The target is a DUF86 domain-containing protein from the DPANN group.

Target sequence: MSEGKQKTILRELYEGLRQFCEAIGYQKGYQFLDHESITFFLDDILKENSIATKFDRYRKLRNGINYYGNELLIETTKEALSEIPRIIGLLRKYLGD

Starting minibinder sequence: MSEEEELEKIQKEFDKQFEELKAAFEKVEEVEDEEEKKKLKKKLKKKVKFFFEKAMEFFKEFAKLL

In silico complex, binder last:
Amino acid sequence: MSEGKQKTILRELYEGLRQFCEAIGYQKGYQFLDHESITFFLDDILKENSIATKFDRYRKLRNGINYYGNELLIETTKEALSEIPRIIGLLRKYLGD
Amino acid sequence: MSEEEELEKIQKEFDKQFEELKAAFEKVEEVEDEEEKKKLKKKLKKKVKFFFEKAMEFFKEFAKLL
């Protein structure tokens, strides 16, 4: 797998995670002007410190790839492919009543 | 259909569902009538549940790339 394809996969994984977190926020009456605000929502509103920390790491990783030309190891992409769906599964409990 | 074309289709469907969900939220904020707003909030909750299922499908397809 080429590095360009790995960056594309990571970008899409991050965007999917971000969109899902925003969807939970929308259900709870929150709207986000930037992605960093999502980190605070996860941490301060949902009280999900571990998830918030991981989201923030992926946000910064994606920014590094997009804006600073940072390289991406295949192991990082493999970790994201495993971890991001698990995070979304953990957030399932916040899907509304 | 190639693996990449299938993933693009799934990605586009996921993005479409998110945009519909965002529009639903914006409609809730826009409406002033409390009974209509309550009805729209129920629809928004259903869209979020559907979006969760689309997200899990999306990530399962991406997992096949590795």

All structures and binding effects here are computed rather than measured, and they may be mistaken.

The first design carries F18Y, in the binder's first helix, where the phenylalanine lies against target Q19, E22 and Y26. Predicted affinity is lower than for the starting sequence, which remains the current lead. The tyrosine keeps the same neighbours and adds hydrogen bonds to E22 and Y26, while binder F14 loses contact with target Q19. The new bonds may not repay the cost of taking the hydroxyl and its partners out of water.

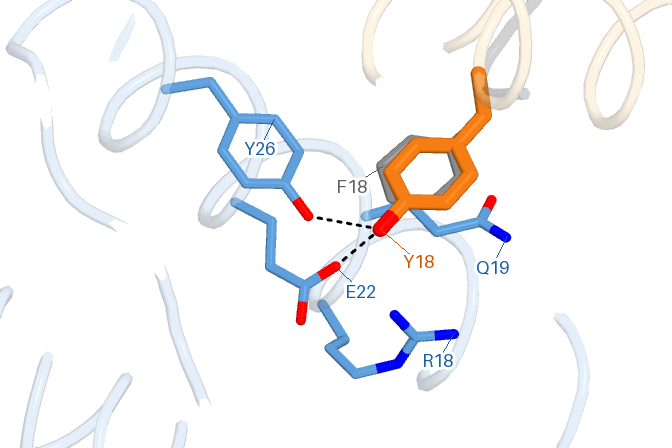
F18Y beside target R18, Q19, E22 and Y26, with the old side chain in gray, the new one in orange and the target's residues in blue. The close-ups each come from a single predicted structure, whose polar contacts are dashed; the text counts only contacts that most of the models share.

Q11T+L44V+F58M alters both binder helices. Q11 hydrogen-bonds to target E12, F58 rests against that same glutamate, and L44 only grazes target Y26 and Q27. Predicted affinity is essentially unchanged, and the substitutions are not kept. T11 touches E12 without the hydrogen bond, V44 has no lasting contact, and M58 only skims E12 and G16. Binder K45 and V48 let go of target Q27, while binder L7 reaches target T8 and I9, so losses and gains may cancel.

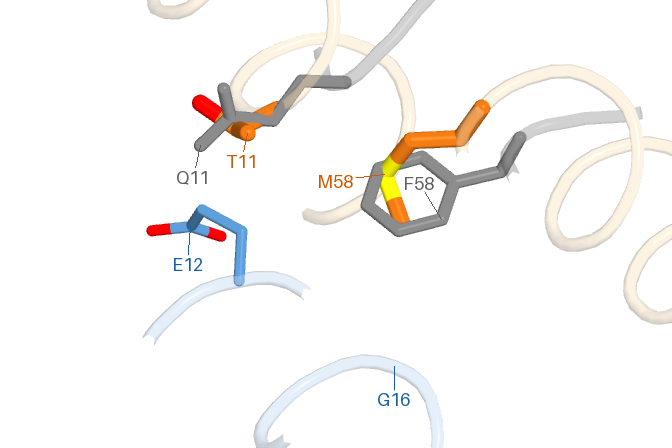
Q11T and F58M with target E12 and G16.

F62M replaces a second-helix ring that contacts target I9 and E12. There is neither a predicted gain nor a predicted loss, and the lead stands. Methionine meets the same target residues, which suggests that a large nonpolar side chain can serve here without being aromatic.

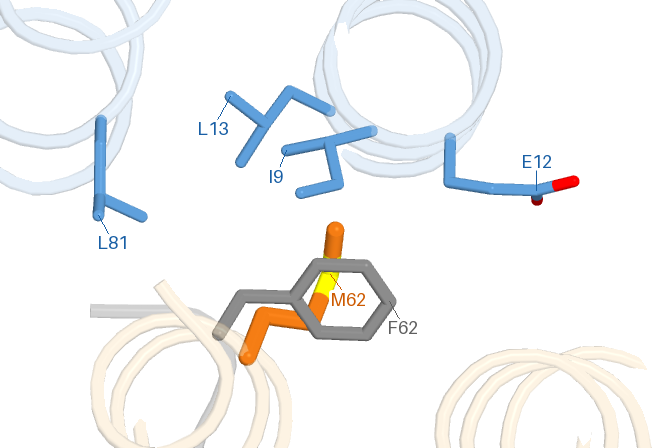
F62M with target I9, E12, L13 and L81.

One helical turn away, binder F59 sits among target L13, G16, I84, P85 and I88, and the next design makes the substitution F59L. The result is a predicted loss, so F59 stays. Leucine still reaches P85 and I88 but no longer L13, G16 or I84. The ring probably spans this nonpolar pocket, including the room left by the target's glycine, whereas the shorter leucine fills only one side.

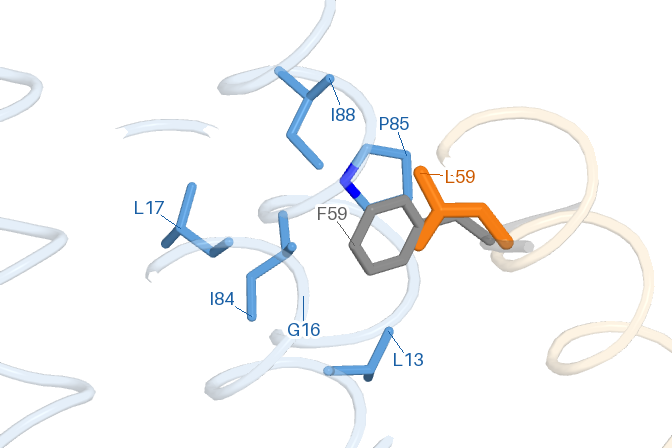
F59L with target L13, G16, L17, I84, P85 and I88.

E26N removes a charge from a first-helix position in marginal contact with target Q31. Predicted affinity holds level, and the substitution is not adopted. Asparagine is just as loosely associated with Q31, so the charge at this edge of the interface appears to matter little.

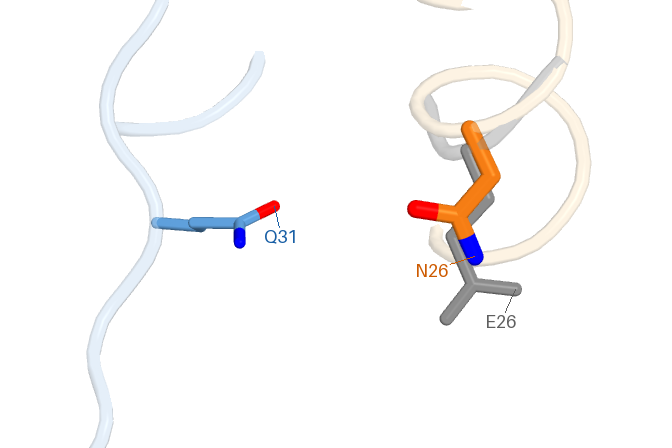
E26N with target Q31.

In the same helix, L21M changes a leucine that lies against target A23 and Y26. The design matches the current lead in predicted affinity and does not replace it. Methionine, similar in size and also nonpolar, covers the same residues. Elsewhere, binder A55 picks up target F20 and the hydrogen bond from binder Q11 to target E12 disappears, among other small rearrangements with no apparent net effect.

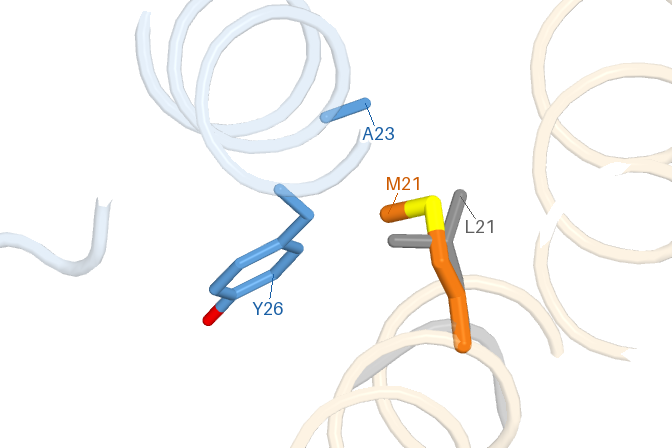
L21M with target A23 and Y26.

A55V enlarges a second-helix residue that has no consistent contact with the target in the current lead. Predicted affinity is higher, and this design becomes the current lead. The valine itself only brushes target G16 and I88. However, binder M56 now reaches target P85 and binder L7 meets target T8 and I9, although binder F14 draws away from target G16 and Q19. The extra methyl groups may fill a small gap and adjust how the helices sit, since direct contacts alone hardly account for the gain.

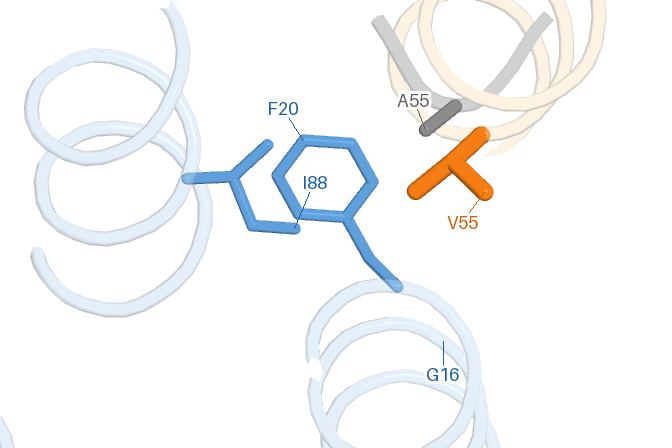
A55V with target G16, F20 and I88.

The neighbouring binder residue, M56, contacts target P85 and I88, and the next design introduces M56Y. A large predicted loss follows, and the lead keeps its methionine. The tyrosine touches I88 and G89 but gives up P85. Binder F51 also loses target F20, and binder F62 loses target E12 and L13. With the side chains that surround it in this design, the rigid ring seems to disturb the fit along the second helix.

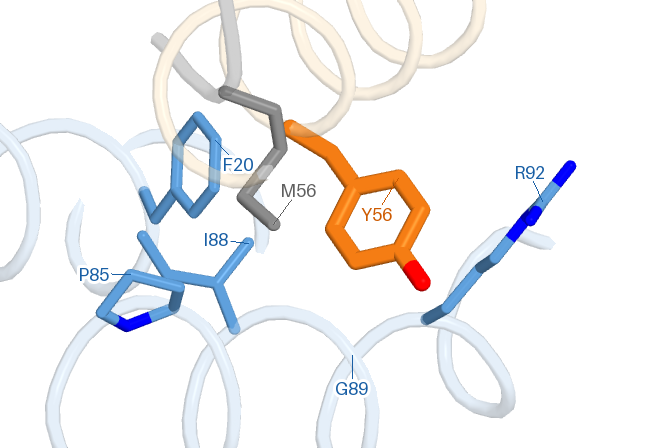
M56Y with target F20, P85, I88, G89 and R92.

F14Y+F51L+F62A changes three of the binder's phenylalanines. In the current lead, F14 lightly touches target E12 and Q19, F51 lies against Q19 and F20, and F62 covers I9, E12 and L13. Predicted affinity is much lower, and none of the substitutions is carried forward. Y14 hydrogen-bonds to E12, including its backbone, and contacts G16 and Q19. L51 loses F20, however, and A62 only skims I9 and L81. Lost nonpolar packing plausibly outweighs the new hydrogen bonds, but the share of each substitution is unknown.

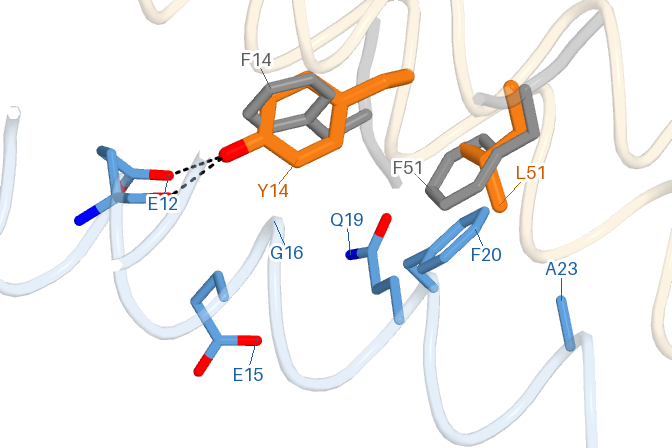
F14Y and F51L with target E12, E15, G16, Q19, F20 and A23.

Near the end of the binder's second helix, L65F replaces a leucine in loose contact with target M1, K5 and I9. Predicted affinity barely moves, so the lead is retained. The ring has the same faint contacts, and its added bulk apparently finds no further surface to cover.

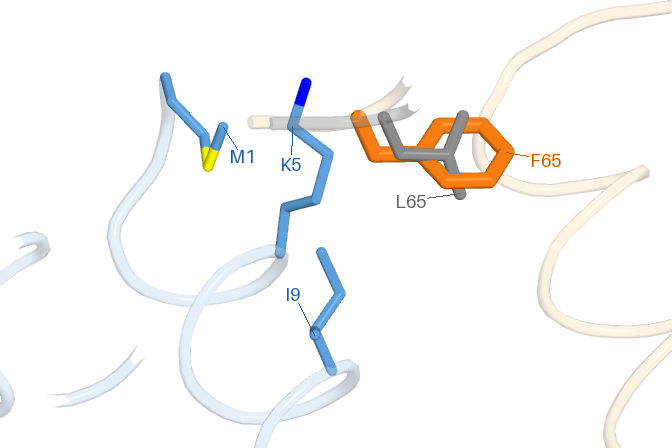
L65F with target M1, K5 and I9.

L65A instead shortens that leucine beside target M1, K5 and I9. This brings a predicted loss, and L65 is kept. Alanine has no stable contact with the target, and binder L7 also loses target I9. Taken with the phenylalanine result, this suggests that a large nonpolar residue at position 65 helps close off the patch around I9, even though its direct contacts are light.

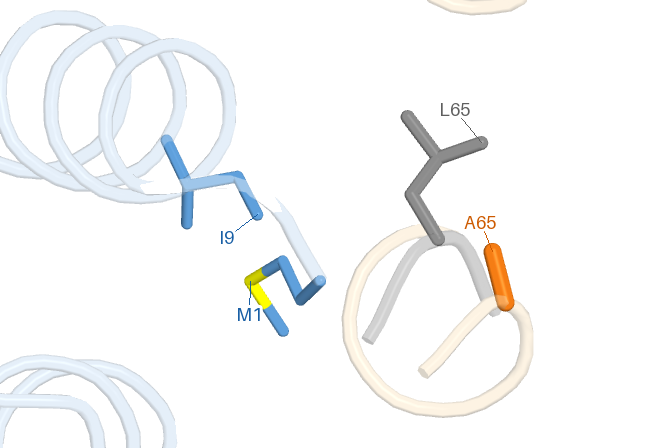
L65A with target M1 and I9.

K22R exchanges one positive side chain for another in the first helix, where the lysine lies along target Y26. Predicted affinity is lower, and the lead is unchanged. Arginine also contacts Y26, and the contacts offer no explanation for the difference.

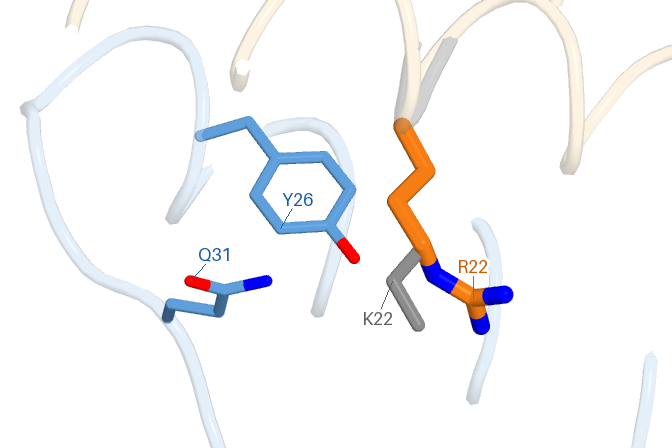
K22R with target Y26 and Q31.

The next design is E8Q+F52L+M56Y. Binder E8 has no persistent target contact, F52 lies among target F20, I88, R92 and L95, and M56 touches target P85 and I88. The outcome is a large predicted gain, and all three substitutions pass into the current lead. The binder shifts on the target, and Q8 meets target T8 and E12. L52 keeps F20 and L95 while reaching A23 and I24, and Y56 lies against I88, G89 and R92, taking over part of the surface that F52 covered.

Because M56Y alone gives a large predicted loss, its effect evidently depends on the accompanying changes. A smaller residue at 52 may make room for the ring one turn away, and removing the charge at 8 may ease the approach to target E12. Neither E8Q nor F52L is tested alone, so both explanations are inferences.

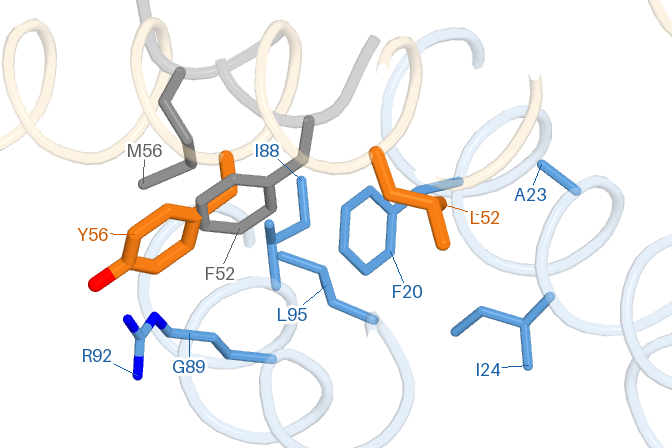
F52L and M56Y with target F20, A23, I24, I88, G89, R92 and L95.

At the start of the first helix, E3I replaces a glutamate that now only grazes target M1 and L81. Predicted affinity is higher, making this design the current lead. The isoleucine settles against target I9, and binder Y56 extends its contacts to target F20 and L95, while binder A63 leaves target P85. A nonpolar side chain probably suits the surface around I9 better than a carboxylate, which is costly to shield from water.

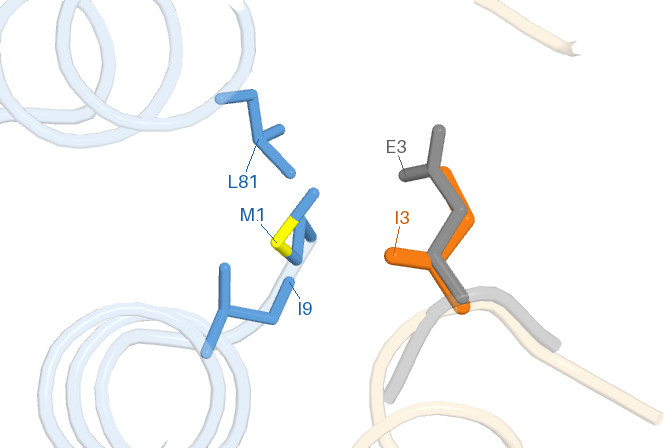
E3I with target M1, I9 and L81.

F25L reduces a first-helix ring that contacts target Y26 and the loop residues G29, Y30 and Q31. Predicted affinity stays about the same, and F25 remains in the lead. Leucine holds Y26 and Q31 but not G29 or Y30, and binder L21 loses Y26. A new hydrogen bond from binder E29 to target Q31 may compensate, or the lost contacts may contribute little.

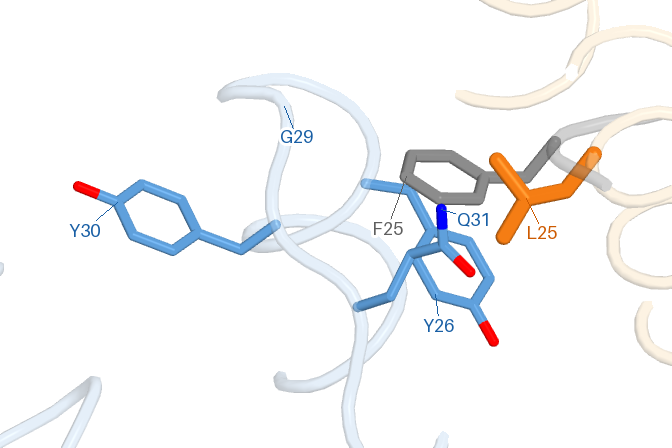
F25L with target Y26, G29, Y30 and Q31.

In the second helix, E53A trims a glutamate at the fringe of target L95. No clear change in predicted affinity results, and the substitution is set aside. Alanine makes similarly slight contact with L95, consistent with the carboxylate playing little part in the interface.

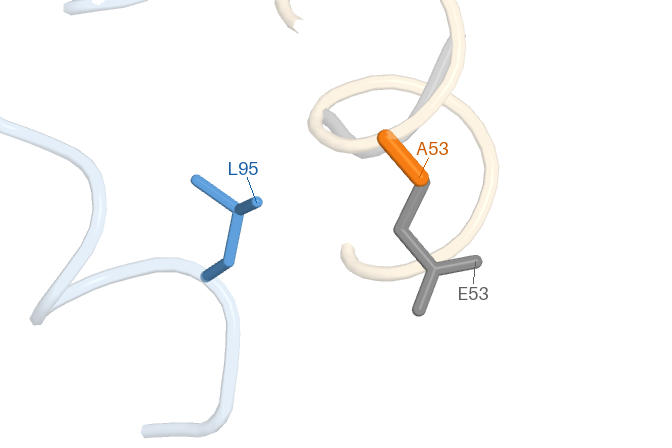
E53A with target L95.

I3V+E4R+F14Y alters the first helix. Binder I3 rests on target I9, E4 lies against target K5, T8 and I9, and F14 lightly touches target Q19. Predicted affinity is far lower, and the lead stands. V3 only skims I9 and L81, R4 keeps the glutamate's neighbours but brings a positive charge close to K5, and Y14 remains marginal at Q19. Charge repulsion and looser packing at I9 are plausible causes, though none of the substitutions is isolated. F14Y appears in both this design and the earlier F14Y+F51L+F62A, so it may also contribute.

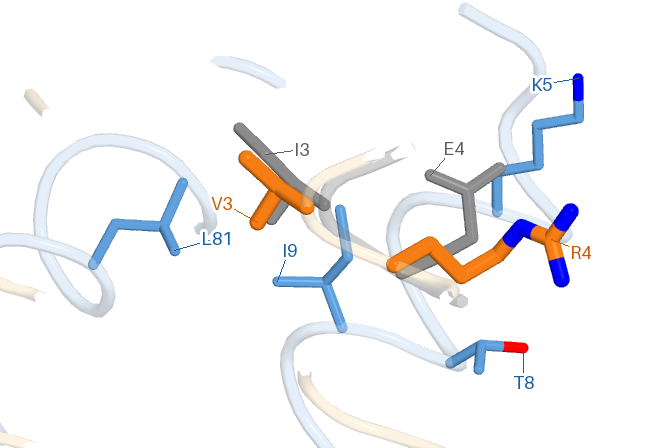
E4R and I3V with target K5, T8, I9 and L81.

The best design overall is E3I+E8Q+F52L+A55V+M56Y. Its predicted affinity is much higher than that of the starting sequence, and its interface is modelled with confidence.

Final sequence: MSIEEELQKIQKEFDKQFEELKAAFEKVEEVEDEEEKKKLKKKLKKKVKFFLEKVYEFFKEFAKLL

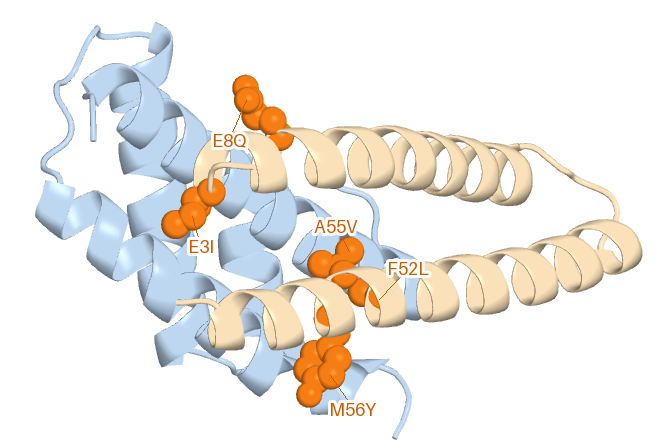
The final complex, with the target in pale blue, the binder in pale orange and the side chains that differ from the start as orange spheres.

For this target, the predictions favor a largely nonpolar interface centred on the binder's second helix. Binder position 59 is better served by phenylalanine than leucine against target L13, P85 and I88. Valine is preferred to alanine at 55, where it ends up against target F20. L52 and Y56, introduced along with Q8, share the surface formed by target F20, A23, I24, I88, G89, R92 and L95. Around target I9 and L81, the predictions favor isoleucine over glutamate at binder position 3 and large nonpolar residues at 62 and 65.

Along the first helix, binder Q11 and D15 hydrogen-bond to target Q19, while F18, L21 and F25 cover target Y26. Positions 21 and 25 each tolerate another nonpolar residue, and the peripheral charges at 26 and 53 appear dispensable.

The predictions argue against tyrosine at 18 despite its hydrogen bonds, arginine at 22, leucine at 59, alanine at 65, and tyrosine at 56 without its accompanying substitutions. With less certainty, because they occur only in combinations, they also discourage a positive charge at 4 beside target K5, tyrosine at 14, and smaller side chains at 3 and 51 or alanine at 62.